Edits to a minibinder against a Curtobacterium UPF0102 protein

The target is UPF0102 protein DEI97_010465 from Curtobacterium.

Target sequence: MTNRADRPDVGGALPRRDPRRTTGNVGEDHAVEWLERHGFSIIDRNWRCARGEVDIVARDGDTIVFIEVKTRTGQTTGHPLEAVTPRKLARIRQLVPAWFHAHRDQTARAIRIDCIAVTMIADHVAIEHVEALG

Starting binder sequence: MIEILIWAIQEMIELVEQYESIEENADKISGEEAEEQKEDVKEQYEEAKEIFLHQKKKSLKFQLKNQ

Predicted complex (target, then binder):
């Protein structure tokens, strides 16, 4: 893990206004920035197939990580049951083989499914990274 | 974190269990729905098997080339 955990992410406090940007898109941008600062290489964003979508696919060394991003505003933090349900986890698992089928040039020794919770309250952004959901 | 070859085998096993569950519950849904669900599970199984075969093949080629 990189040392970015000791510094808050201040770069996303006031993004430029763009009517095509949603709260979800801004949250995902924060997640990508956090991941890159923590040593991940982004492979895909918002990848879709017939079975659904994956918010971020990234490489962490020899591991390919499938990442769900949850963006929250003005709400309580620390609701792990609302972050990723078992049903959502099962859906992400179904997308993994489809992703590899579409990306035959990618090799990995391991896979992982993670969640990044992005909490945006006023002008503050907080990131919580939950590794290895199953 | 799970090694990808092990993950693929586990996924194939779980998909066989899903297939069996669809057959066991076929009287609860239409025959057309049951067949559609079975075909989707078969497709997922073939994709998981492809992961195993493809990733193992690349690993073997690397070992032979670097021997």

Every structure and outcome here comes from prediction rather than measurement.

1. What does E14D, in the binder's first helix, do to predicted affinity? The starting design, our first incumbent, cannot be placed reliably on the target, so its contacts are unknown. The edit leaves predicted affinity about unchanged. The shorter side chain keeps its charge, and placement remains uncertain.

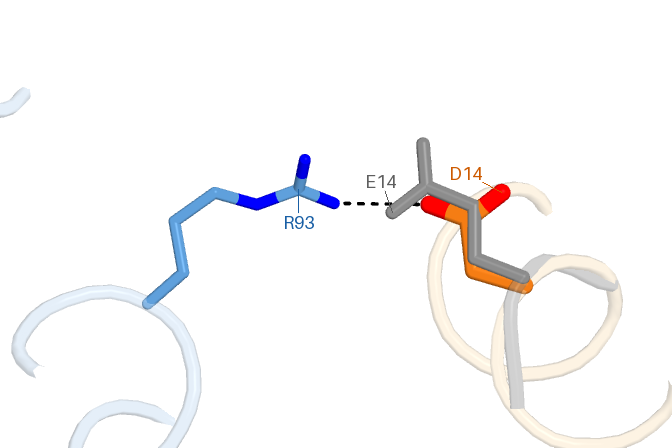
Binder edit E14D beside target R93, with the old side chain gray, the new one orange and the target residue blue. In every panel, a dashed line is a polar contact in that particular model; the text follows the consensus of the predictions, so the two can differ.

2. How does predicted affinity change with D40E, which lengthens an acidic side chain in the binder's second helix? It holds steady. The extra reach brings no clear binding arrangement, and the incumbent stays.

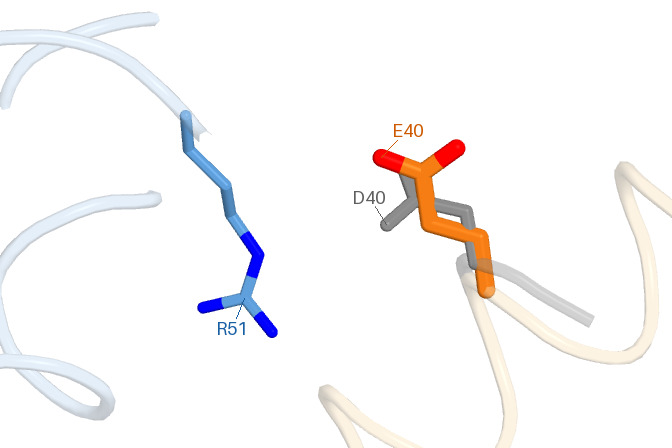
Binder edit D40E with target R51.

3. Consider I4V+E14Y, which trims one first-helix side chain and makes another aromatic. Does it raise, lower or preserve predicted binding? It lowers it. With two edits and no dependable contacts, neither can be singled out.

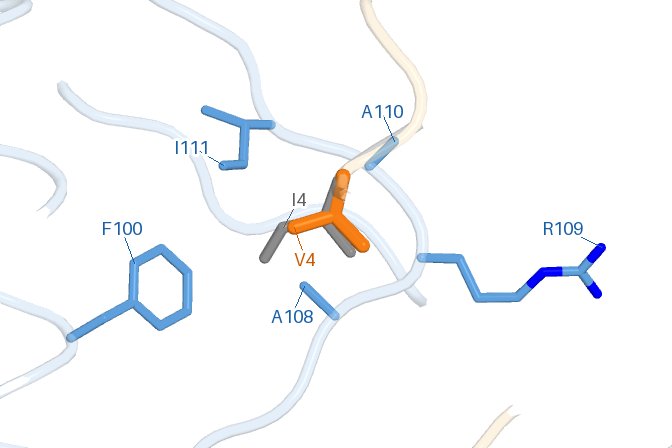
Binder edit I4V with target F100 and A108 through I111.

4. What does W7V, also in the first helix, do to predicted affinity? It lowers it. Valine offers much less nonpolar surface than tryptophan, which may matter, though there are no reliable contacts to confirm this.

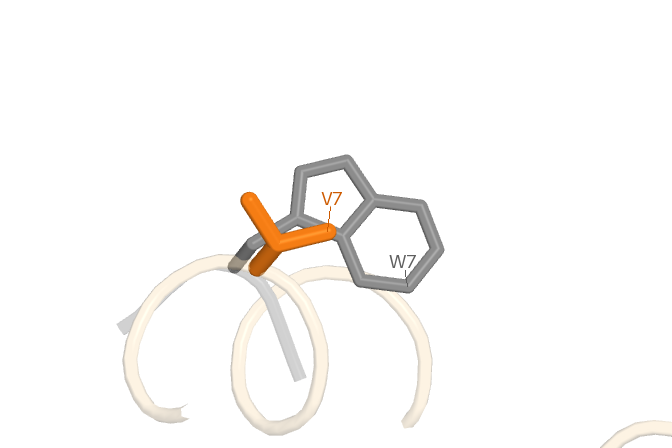
Binder edit W7V, with the old binder overlaid on the new pose and no target residue close enough to draw.

5. How does predicted affinity respond to E47K, a charge reversal in the second helix? It falls. Lysine may be unwelcome against this arginine-rich target, but the mutant's position is too uncertain to tell.

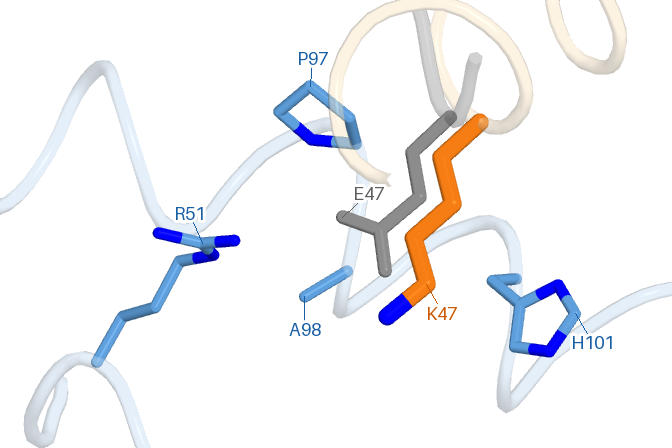
Binder edit E47K with target R51, P97, A98 and H101.

6. Does I4Y, which trades a branched aliphatic side chain for a ring, raise, lower or preserve predicted binding? It lowers it. The complex remains unresolved, though binder position 4 may be sensitive to shape.

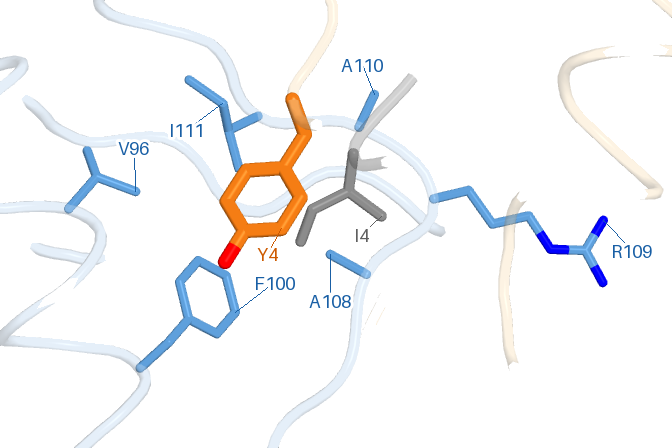
Binder edit I4Y with target V96, F100 and A108 through I111.

7. What does L5F, one step along the first helix, do to predicted affinity? It leaves it much the same. The larger hydrophobic group seems tolerated but does not settle the binder into place, and it is not kept.

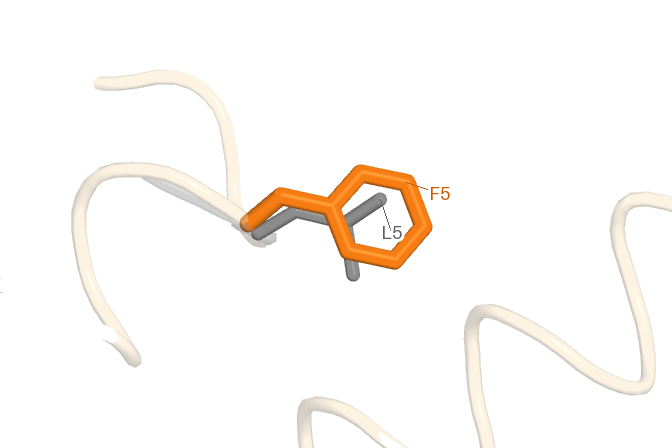
Binder edit L5F, with no target residue near enough to show.

8. How does predicted affinity change with Q55T in the second helix? It falls. Threonine has less reach than glutamine and suits helices less well. Either could matter, and no trustworthy contacts distinguish them.

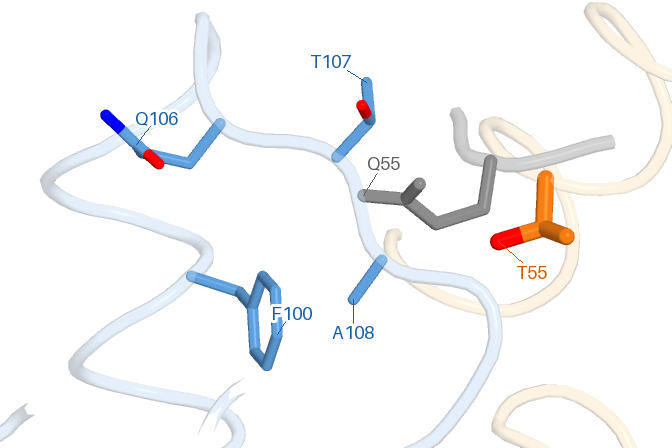
Binder edit Q55T with target F100, Q106, T107 and A108.

9. Consider E43D, which shortens an acidic side chain in the second helix. Does it raise, lower or preserve predicted binding? It roughly preserves it, perhaps because the charge remains. Placement is still unclear, and the incumbent stands.

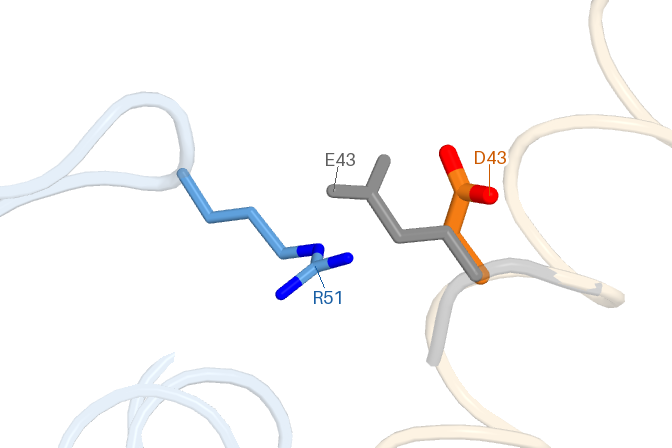
Binder edit E43D with target R51.

10. What does I4W+W7F, which adds bulk at one helical turn and trims it at the next, do to predicted affinity? It lowers it. No dependable structure shows why, and the starting design is still the incumbent.

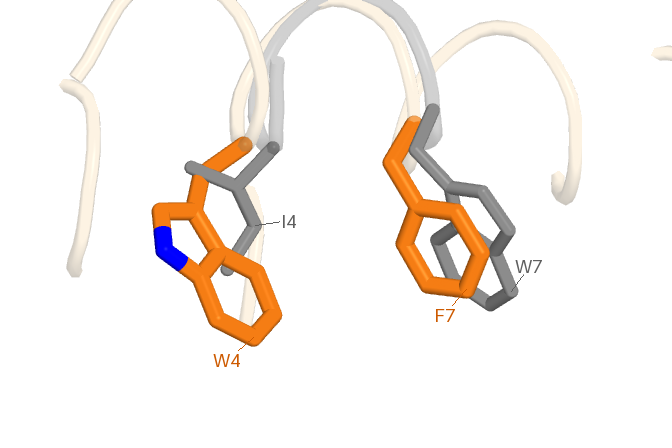
Binder edits I4W+W7F, with the old binder overlaid on the new pose and no target residue close enough to draw.

11. How does predicted affinity respond to E11F, which replaces a first-helix glutamate of unknown contacts with an aromatic residue? It rises sharply. The binder now has a well-defined position, with its F11 resting against target R93, Q94 and P97. The ring probably suits the proline and the hydrocarbon stems of the other two side chains, a surface that glutamate could cover only by shedding water from its charge. This mutant becomes the incumbent.

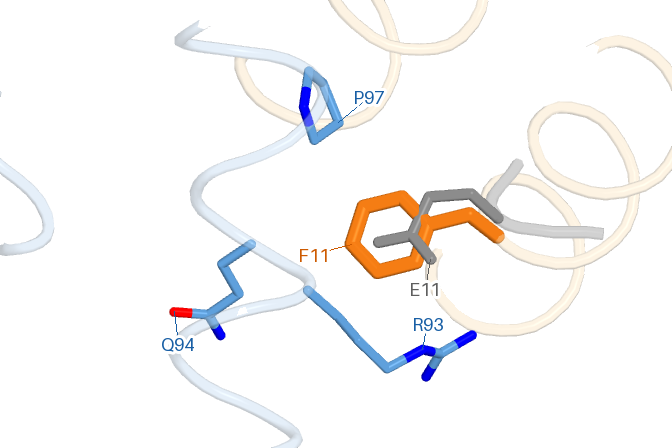
Binder edit E11F with target R93, Q94 and P97.

12. Consider F11A+K58R, where binder F11 covers target R93, Q94 and P97, and binder K58 leans on target T107. Does it raise, lower or preserve predicted binding? It lowers it greatly. Binder A11 makes no lasting contact, and binder E14 loses its salt bridge to target R93. Binder R58 touches and hydrogen-bonds to target T107, and binder E47 gains contact with target H101, but these do not compensate. Losing the ring is the likely cause, given mutant 11, although K58R is not tested alone.

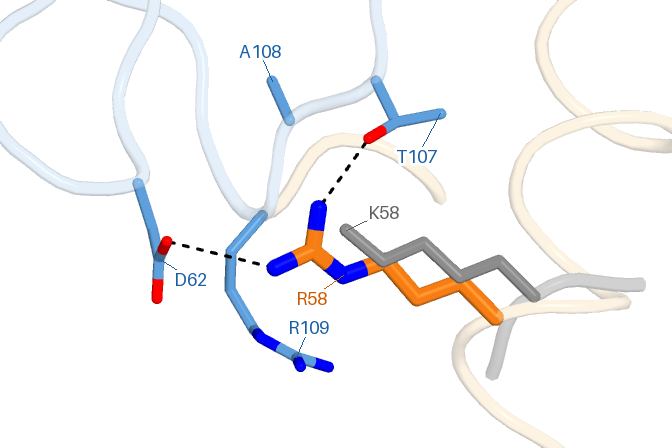
Binder edit K58R with target D62, T107, A108 and R109.

13. What does E47L do to predicted affinity, given that binder E47 forms a salt bridge with target R51 and touches target P97? It raises it greatly. Leucine nestles against target P97, A98 and H101, while the salt bridge goes and binder E50 stops pressing against target R104. Nonpolar packing on this helix appears to be worth more than the charge pair. That also fits E47K, which removes the acid but substitutes another charge. E47L joins E11F in the incumbent.

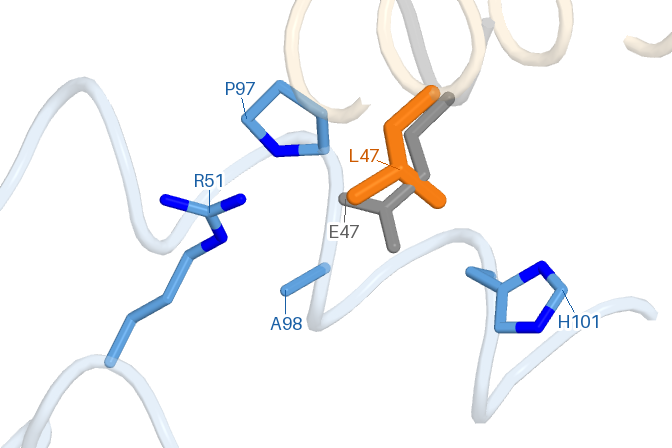
Binder edit E47L with target R51, P97, A98 and H101.

14. How does predicted affinity change with F11Y, which adds a hydroxyl to the ring lying on target R93, Q94 and P97? It holds steady. Tyrosine still meets target R93 and P97 but no longer Q94, suggesting that the ring does most of the work. The incumbent keeps phenylalanine.

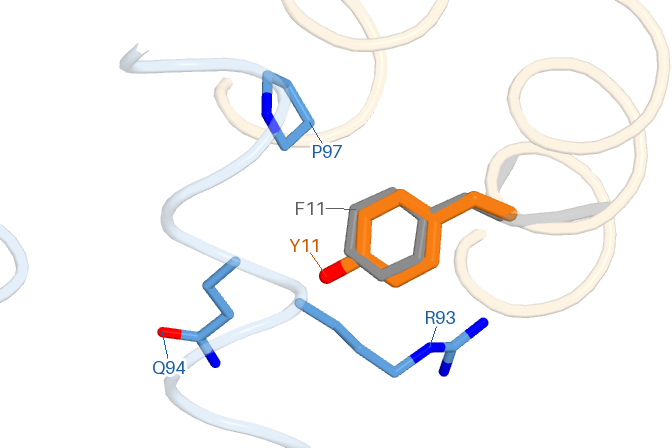
Binder edit F11Y with target R93, Q94 and P97.

15. Consider I2D+F62R, where binder I2, in the opening loop, shares a backbone hydrogen bond with target I111, and binder F62, in the second helix, has no consistent target partner. Does it raise, lower or preserve predicted binding? It raises it. Binder D2 now lies against target R109, and the old backbone bond gives way to one between binder E3 and target R109. Binder W7 loses contact with target R93, and binder R62 brings a potentially repulsive charge near target R109. An acid beside that arginine and the shifted backbone pairing may explain the gain, but neither edit is isolated. Both are carried forward.

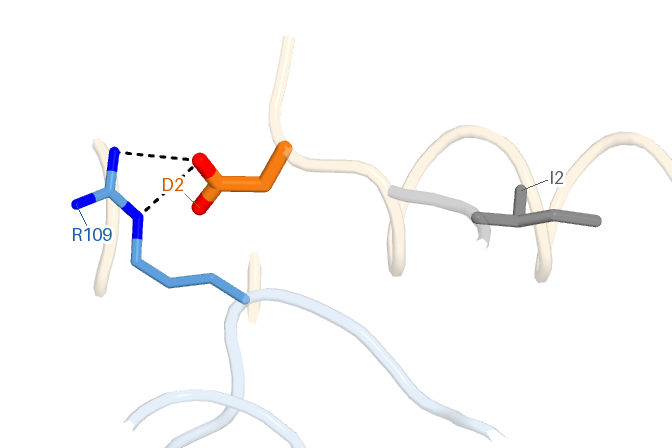
Binder edit I2D with target R109, the old binder overlaid on the new pose.

16. What does Q55M do to predicted affinity, when binder Q55 hydrogen-bonds to the backbone of target Q106 and A108? It leaves it about unchanged. Methionine gives up those bonds and sits against target F100 and T107. Binder H54 also loses its hydrogen bond and packing with target R104, and binder K58 its hydrogen bond to target T107. New nonpolar contact plausibly offsets these losses, a trade that the threonine of mutant 8 may be too short to make. Glutamine stays.

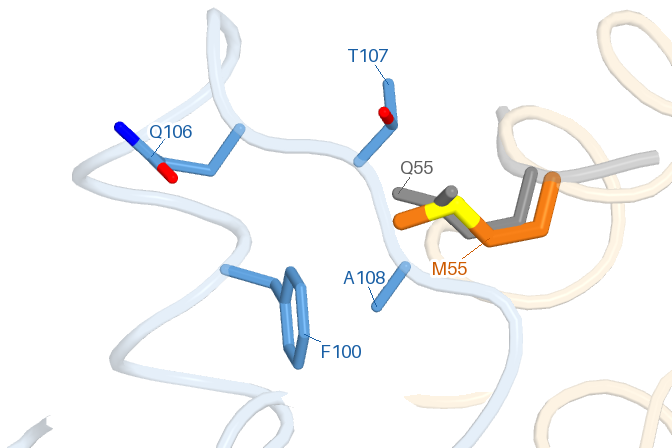
Binder edit Q55M with target F100, Q106, T107 and A108.

17. How does predicted affinity respond to I4M, where binder I4 fits against target F100 and A108 through I111 and shares a backbone hydrogen bond with target R109? It falls. Methionine keeps that bond and most of the packing but loses target A108. Isoleucine's compact, branched shape probably fits better than a flexible chain. This agrees with I4Y and, less directly, with the double mutants carrying valine or tryptophan here.

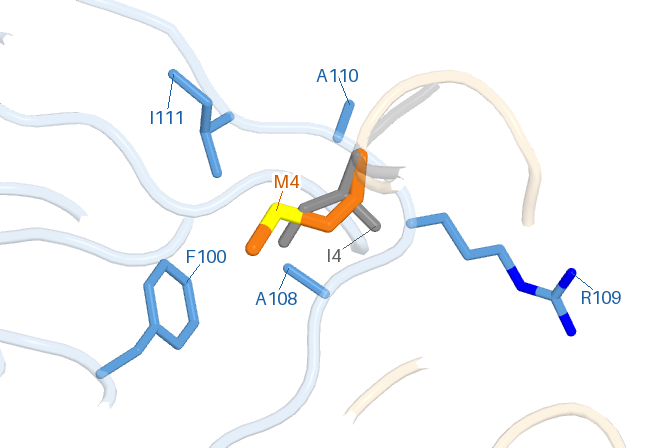
Binder edit I4M with target F100 and A108 through I111.

The best design overall is mutant 15, which carries I2D+E11F+E47L+F62R and is predicted to bind far better than the start, through a well-defined interface.

Final binder sequence: MDEILIWAIQFMIELVEQYESIEENADKISGEEAEEQKEDVKEQYELAKEIFLHQKKKSLKRQLKNQ

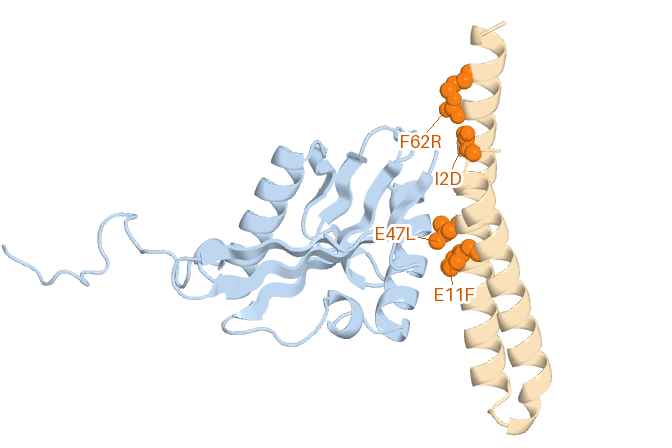
The final complex, with the target pale blue, the binder pale orange and side chains that differ from the start as orange spheres.

What does this target want from a binder? Above all, the predictions favor nonpolar cover for the target helix around P97: an aromatic ring at binder position 11, either phenylalanine or tyrosine, and leucine at 47. Binder W7 and I51 extend that patch over target V96 and P97, while isoleucine at binder position 4 fits against target F100 and A108 through I111.

Polar contacts surround this modelled core. Binder E14 pairs with target R93, binder D40 and E43 with target R51, and binder E50 with target R104. Binder H54, Q55 and K58 hydrogen-bond to the target loop from R104 to A108, though methionine does about as well at 55. The backbones of binder E3 and I4 pair with that of target R109, and binder D2 and R62 are supported only as a pair.

The predictions argue against glutamate at binder position 11, and probably alanine too, and against glutamate or lysine at 47, tyrosine or methionine at 4, valine at 7 and threonine at 55.